The binder covers a patch of the bacterial ribosomal silencing factor RsfS where a sheet meets neighboring loops and helices. The surface is largely hydrophobic, with several acidic side chains alongside.

The target sequence is MNSRKKALVMAQAAWEKKADNPLLLDVGSTSDVTDYFLVCSANSTRGVKTIVDNIEKTLDEAGEKVIGIEGYSEGNWVLIDSADVVAHVFYEPSRKFYDIESLWIDAPRVKTSFEDDIKKKPGALQEMQAAE

The starting binder is MFEKMFKFLEFLYNKAKESPDGATAFKIIRYLLKRFIKKIEEEEDADSEELKELIKKAKELLKEAEKQ

Co-folded model of the target and the binder:
Amino acid sequence: MNSRKKALVMAQAAWEKKADNPLLLDVGSTSDVTDYFLVCSANSTRGVKTIVDNIEKTLDEAGEKVIGIEGYSEGNWVLIDSADVVAHVFYEPSRKFYDIESLWIDAPRVKTSFEDDIKKKPGALQEMQAAE
Amino acid sequence: MFEKMFKFLEFLYNKAKESPDGATAFKIIRYLLKRFIKKIEEEEDADSEELKELIKKAKELLKEAEKQ
Repeated sequence: MNSRKKALVMAQAAWEKKADNPLLLDVGSTSDVTDYFLVCSANSTRGVKTIVDNIEKTLDEAGEKVIGIEGYSEGNWVLIDSADVVAHVFYEPSRKFYDIESLWIDAPRVKTSFEDDIKKKPGALQEMQAAE
Repeated sequence: MFEKMFKFLEFLYNKAKESPDGATAFKIIRYLLKRFIKKIEEEEDADSEELKELIKKAKELLKEAEKQ
């Protein structure tokens, strides 16, 4: 699976488990370390673990490997390393604290298949306008 | 370019020092630093003075993160 398609599959898996404001960032244009960051959050640490479980399951079913997972036991910030795609799944207060996406504000956003559903959420319009 | 990723990791390290529960953040930062160092060392021009200095800085930051 190419890196962009894998990134979109991971973003969809997060959305299926009700991830808040999933952002898919093309960081490969400004970094040689990886191609994409997926950033999302949940309103509980249990919700974070549920999202991570579904991303892992979805990647496994697609024949893709997860190289590493960090932070799963606490569920405050979980990193999923799938080589060319790195996912950051946060408990919502931790997402606000680290604010990792502000450091990549110039990175292109990747349009997702669920983008219209994001527009219906409070705050989603501001996010879509920033991505344009 | 590797410099932006290093600045990102350095930012995360400094944020984690401000956190009352930074233990998981330091695990993630150590993971990312190790991955970053490995990626630079795999570059064809890893012997350039610019990349050698960046590797040195990243290894020093990793040592600091390991103390946390």

Nothing here rests on a binding measurement, since every structure and effect is a prediction. The binder's first helix lies against target Phe37, Phe97, Tyr98, Leu103 and Trp104, while its second crosses target Trp77, Leu79 and Asp81. Each step makes one or more swaps in the best binder so far, the baseline.

The first step combines A16N, D21S and F36Y, and predicted binding is weaker. Binder Asn16 gains a hydrogen bond to target Tyr98, Ser21 gives up a marginal contact with target Asn76, and Tyr36 rests on target Val33 as the phenylalanine did. These contacts do not explain the decline.

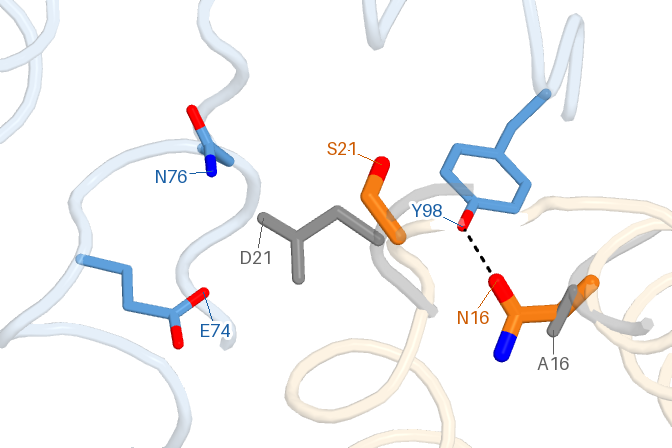
A16N and D21S near target Glu74, Asn76 and Tyr98, with old side chains gray, new ones orange and target residues blue. These views use one predicted model apiece and draw its polar contacts as dashes; the text goes by what most predictions agree on, which may be fewer bonds.

With M5S, F8L and Y31H, computed binding goes down. Binder Ser5 trades packing against target Val33, Phe37 and Trp104 for a hydrogen bond to target Ser31. Leu8 no longer reaches target Phe37 or Ile100, and His31 keeps the bond to target Asp81 but loses Gly68. The smaller side chains probably bury less surface between them.

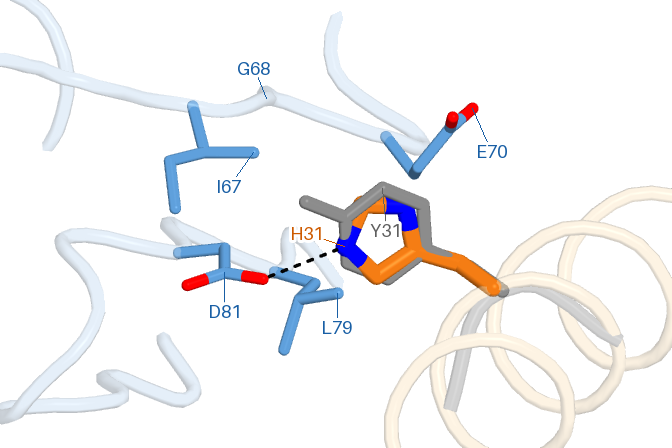
Y31H beside target Gly68, Glu70, Leu79 and Asp81.

K4Y, E18Y and I28F together are strongly disfavored by the calculation. In the baseline, binder Lys4 bonds to the backbone of target Leu103, Glu18 grazes target Phe97, and Ile28 fits against target Glu70, Trp77 and Leu79. The variant cannot be placed reliably, so crowding by the new rings is only a guess.

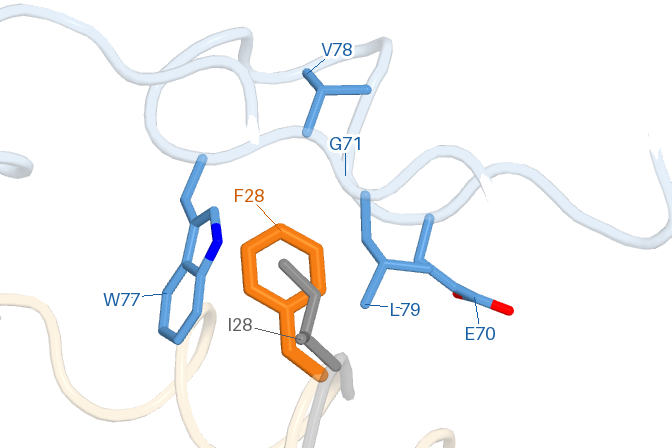
I28F with target Glu70, Trp77 and Leu79.

F8D alone leaves predicted binding about the same. The binder's ring lay among target Phe37, Ile100, Leu103 and Trp104, whereas the aspartate keeps only Leu103. Putting a charge on this hydrophobic patch would normally be costly. Binder Leu12 shifts from target Trp77 to Leu103 and may partly compensate, but the swap is not kept.

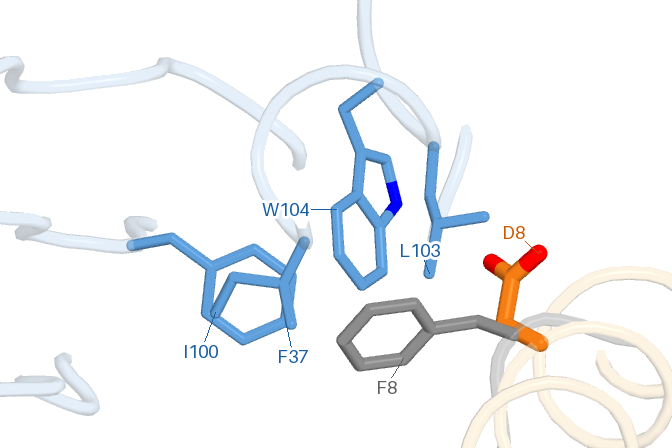
F8D among target Phe37, Ile100, Leu103 and Trp104.

With M1G, computed binding goes up, and this becomes the baseline. The binder's first residue makes the same backbone-to-backbone hydrogen bond with target Thr30 before and after. That bond needs no side chain, and glycine may let the terminus settle more easily, though the contacts show no cause.

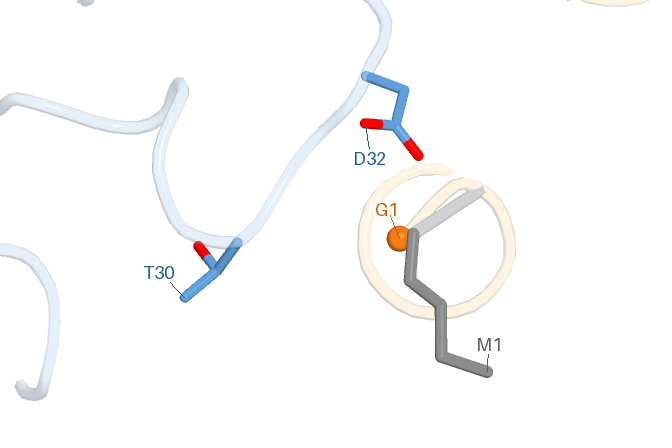
M1G beside target Thr30 and Asp32.

F11Y, F36L and K39S are jointly favored by the calculation, and all are carried forward. Binder Tyr11 stays on target Leu103 and, now bearing a hydroxyl, adds a hydrogen bond to the backbone of target Tyr98. Binder Leu36 eases away from target Val33, and Ser39 from target Asp32 and Val33. The new bond is a plausible contributor, but no variant isolates it.

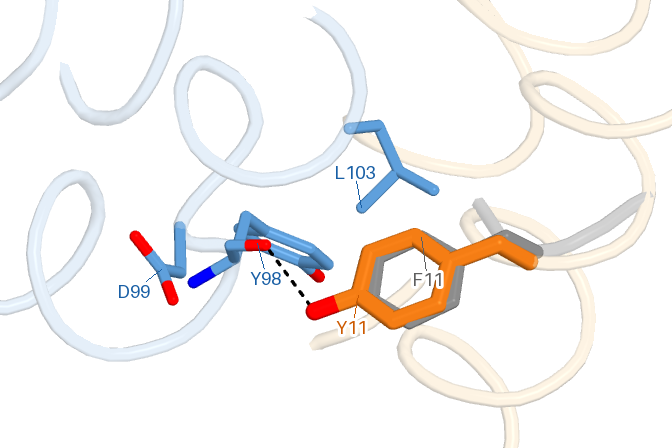
F11Y with target Tyr98, Asp99 and Leu103.

K52Q makes no appreciable difference to computed binding. The position is on the binder's third helix, where neither lysine nor glutamine holds a lasting contact with the target.

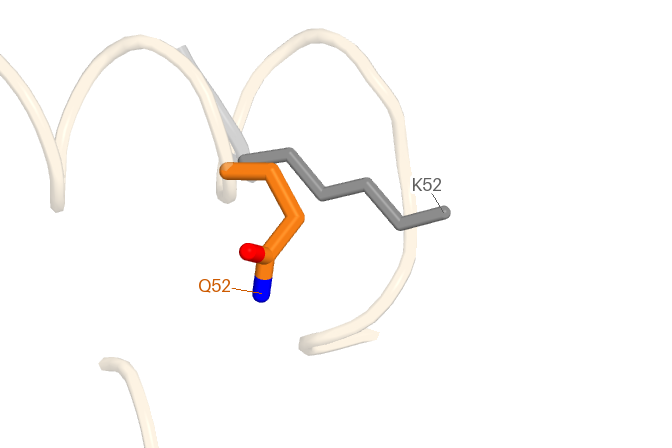
K52Q, with no target residue near enough to draw.

After L54I, predicted binding is essentially unchanged, and the baseline stands. This swap exchanges similar hydrophobic side chains on the third helix, and neither engages RsfS.

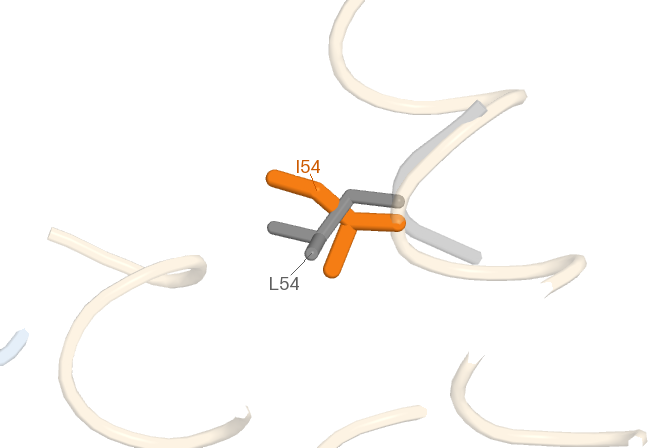
L54I, with no target residue in drawing range.

M5P comes out about level by the score and is not adopted. Binder Pro5 keeps target Val33 and picks up Ser31, but loses the methionine's reach to Phe37 and Trp104. Meanwhile binder Gly1 moves its backbone bond from target Thr30 to Asp32, so a rearranged terminus may offset the lost packing.

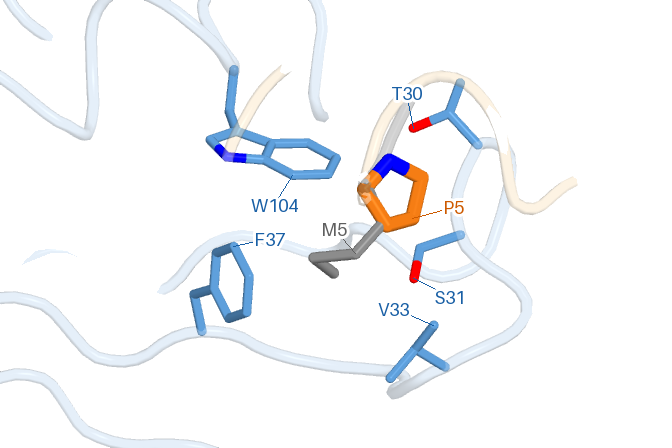
M5P near target Ser31, Val33, Phe37 and Trp104.

Under K15R, D21R and G22N, the modelled interaction holds about steady, so the baseline stays. Like lysine, binder Arg15 has a long stem to lay against target Phe97 and Tyr98 and a tip that bonds to the Phe97 backbone. The other swaps remove only glancing contacts with target Asn76 and Tyr98.

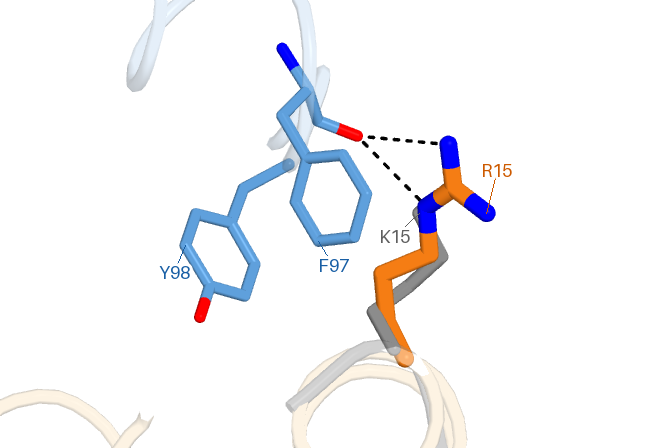
K15R against target Phe97 and Tyr98.

L12F, K15A and L32Y make predicted binding much weaker. Binder residue 12 leaves target Trp77 for Ile100 and Leu103, and Ala15 loses the bond to target Phe97 along with most of its packing. Binder Tyr32 stays on target Leu79 and adds a bond to His88, while binder Phe8 loses target Phe37. Crowding in the center and loss of the lysine could both contribute.

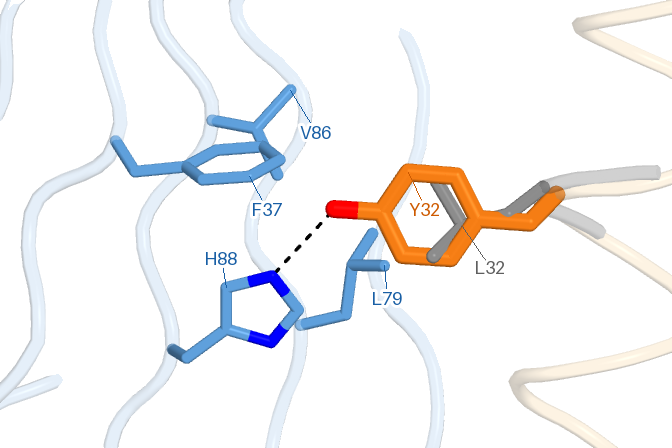
L32Y among target Phe37, Leu79, Val86 and His88.

The combination of G1S, F8D and K27A is inferior by the score. Binder Ser1 preserves the bond to target Thr30, Asp8 again retains only target Leu103, and Ala27 forfeits a salt bridge to target Glu74. Binder Tyr11 also loses its hydrogen bond. Since F8D alone was tolerated on the earlier baseline, these polar losses are reasonable suspects.

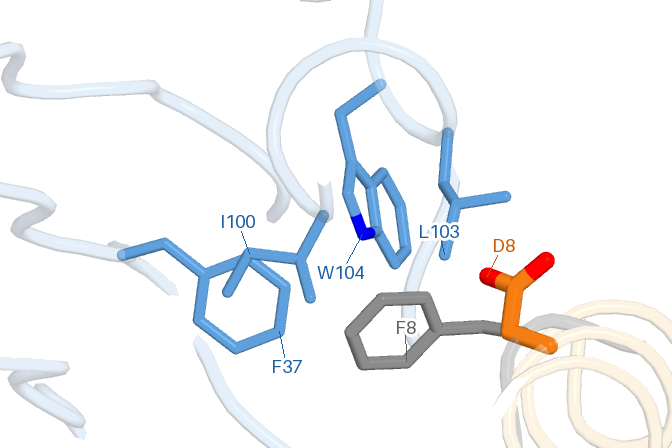
F8D facing target Phe37, Ile100, Leu103 and Trp104.

With F8E, Y11N and A25D, the modelled interaction gets weaker. Binder Glu8 loses target Phe37 and Ile100, while Asn11 drops the bond to target Tyr98 and only skims Leu103. Binder Asp25 keeps alanine's packing and adds its own bond to target Tyr98, which may not repay the cost of placing carboxylates against hydrophobic surface.

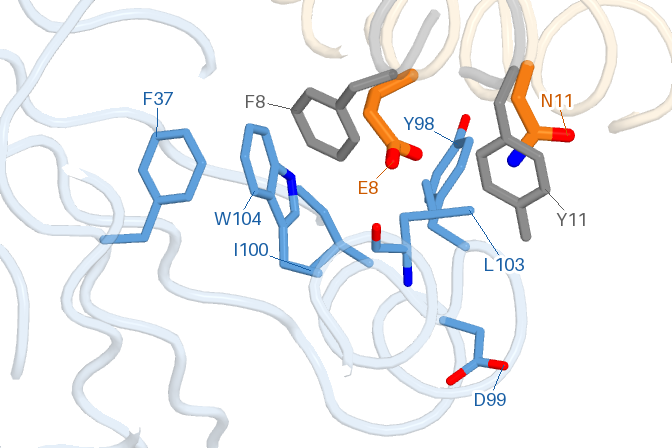
F8E and Y11N near target Phe37, Tyr98, Leu103 and Trp104.

G1L, T24N and R35L send computed binding sharply down. Binder Arg35 formed a salt bridge with target Asp81 and bonded to the backbones of target Val33 and Ala83; leucine can only lean on Val33. Binder Leu1 also loses the bond to target Thr30. New bonds from binder Asn24 to target Asn76 and Trp77 apparently cannot make up for these losses.

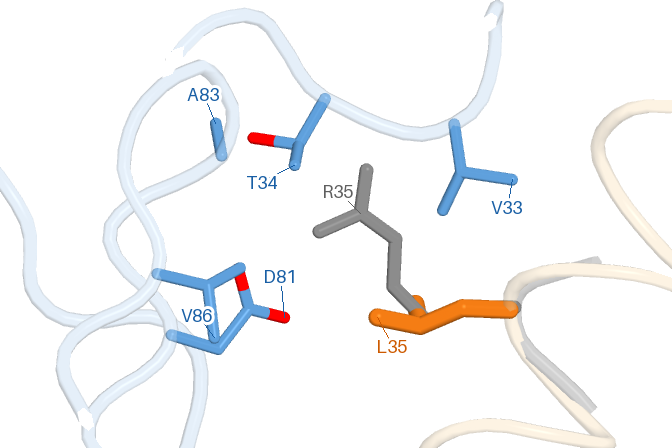
R35L beside target Val33, Asp81 and Ala83.

The set G1M, G22S and L36F is disfavored by the calculation. Binder Met1 keeps the bond to target Thr30, Ser22 loses a faint contact with target Tyr98, and Phe36 regains packing on target Val33. Binder Ala25 also slips off target Tyr98. The result fits the earlier preference for glycine over methionine, although the other swaps may share responsibility.

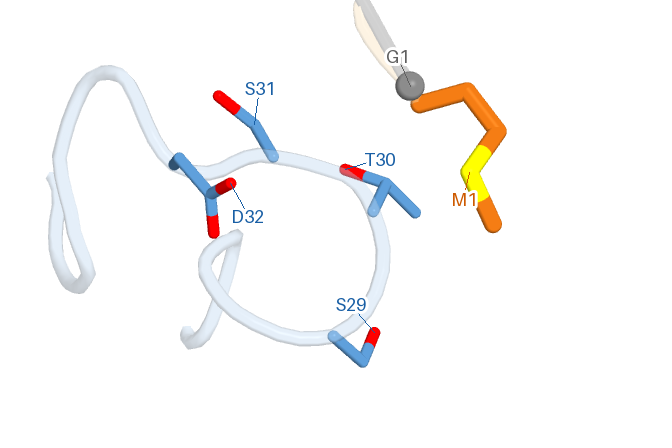
G1M near target Thr30, Ser31 and Asp32.

With F8Y, Y11W and A25V, predicted binding is far weaker. Binder Tyr8 loses target Phe37 and Trp104, and Trp11 lies on target Tyr98 without the former hydrogen bond or Leu103 contact. Binder Val25 keeps alanine's partners, but Lys15 loses its bond to target Phe97. The added bulk may shift the first helix.

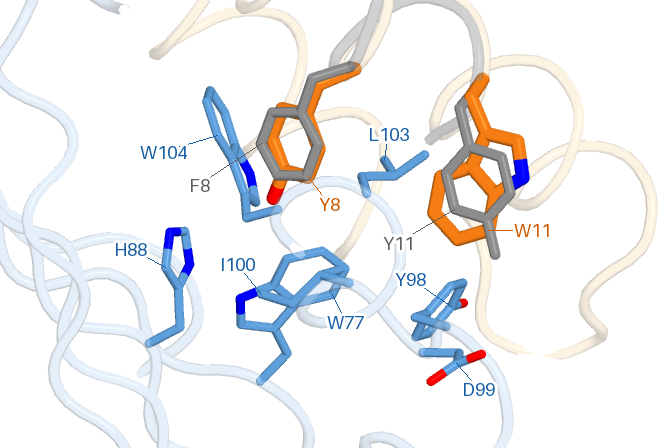
F8Y and Y11W among target Tyr98, Ile100, Leu103 and Trp104.

F2H, K15I and S39W give a design that is inferior by the score. Binder His2 and Trp39 both gain hydrogen bonds to target Asp32, but His2 leaves target Val33, and Ile15 keeps the lysine's packing without its bond to target Phe97. Binder Gly1 and Tyr11 lose their bonds too, which suggests a poor exchange overall.

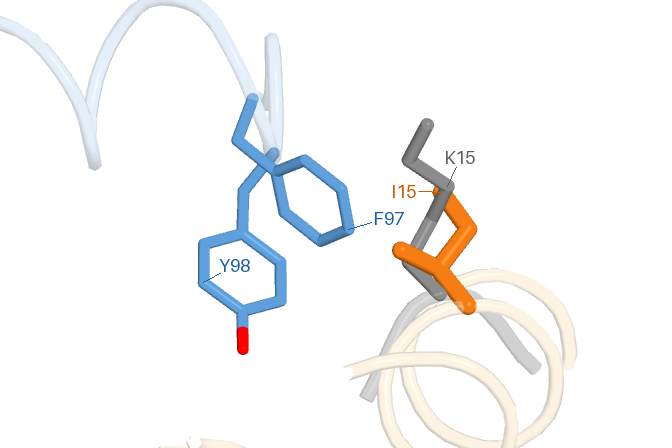
K15I against target Phe97 and Tyr98.

The best design overall carries M1G, F11Y, F36L and K39S. Its predicted binding is stronger than that of the starting binder, and its interface is modelled with confidence.

Its sequence is GFEKMFKFLEYLYNKAKESPDGATAFKIIRYLLKRLIKSIEEEEDADSEELKELIKKAKELLKEAEKQ

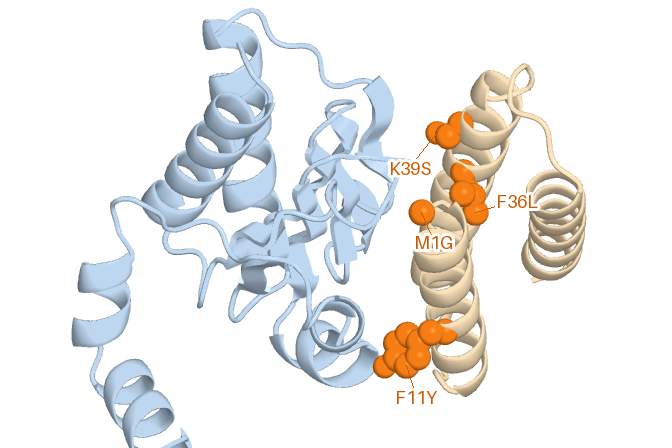
The final complex, with the target pale blue, the binder pale orange and side chains that differ from the start as orange spheres.

The predictions favor a hydrophobic center held by well-placed polar contacts. On the binder's first helix, Met5, Phe8 and Leu12 cover target Phe37, Trp77, Leu103 and Trp104, although positions 5 and 8 each tolerate a drastic single swap. Binder Tyr11 and a long basic residue at 15, lysine or arginine, combine packing with hydrogen bonds to the target backbone at Tyr98 and Phe97. Glycine is preferred to methionine at position 1, the only gain traced to a single swap.

On the second helix, the favored design sets small Ala25, aliphatic Ile28 and Leu32, and aromatic Tyr31 over the sheet around target Trp77 and Leu79. Binder Lys27 and Arg35 pair with target Glu74 and Asp81. The evidence on what to avoid comes from combined swaps, and it argues against stripping the basic side chains at 15, 27 and 35, or enlarging or shrinking several central residues at once. An extra hydrogen bond is not expected to help when it comes at the expense of the bonds and packing already there.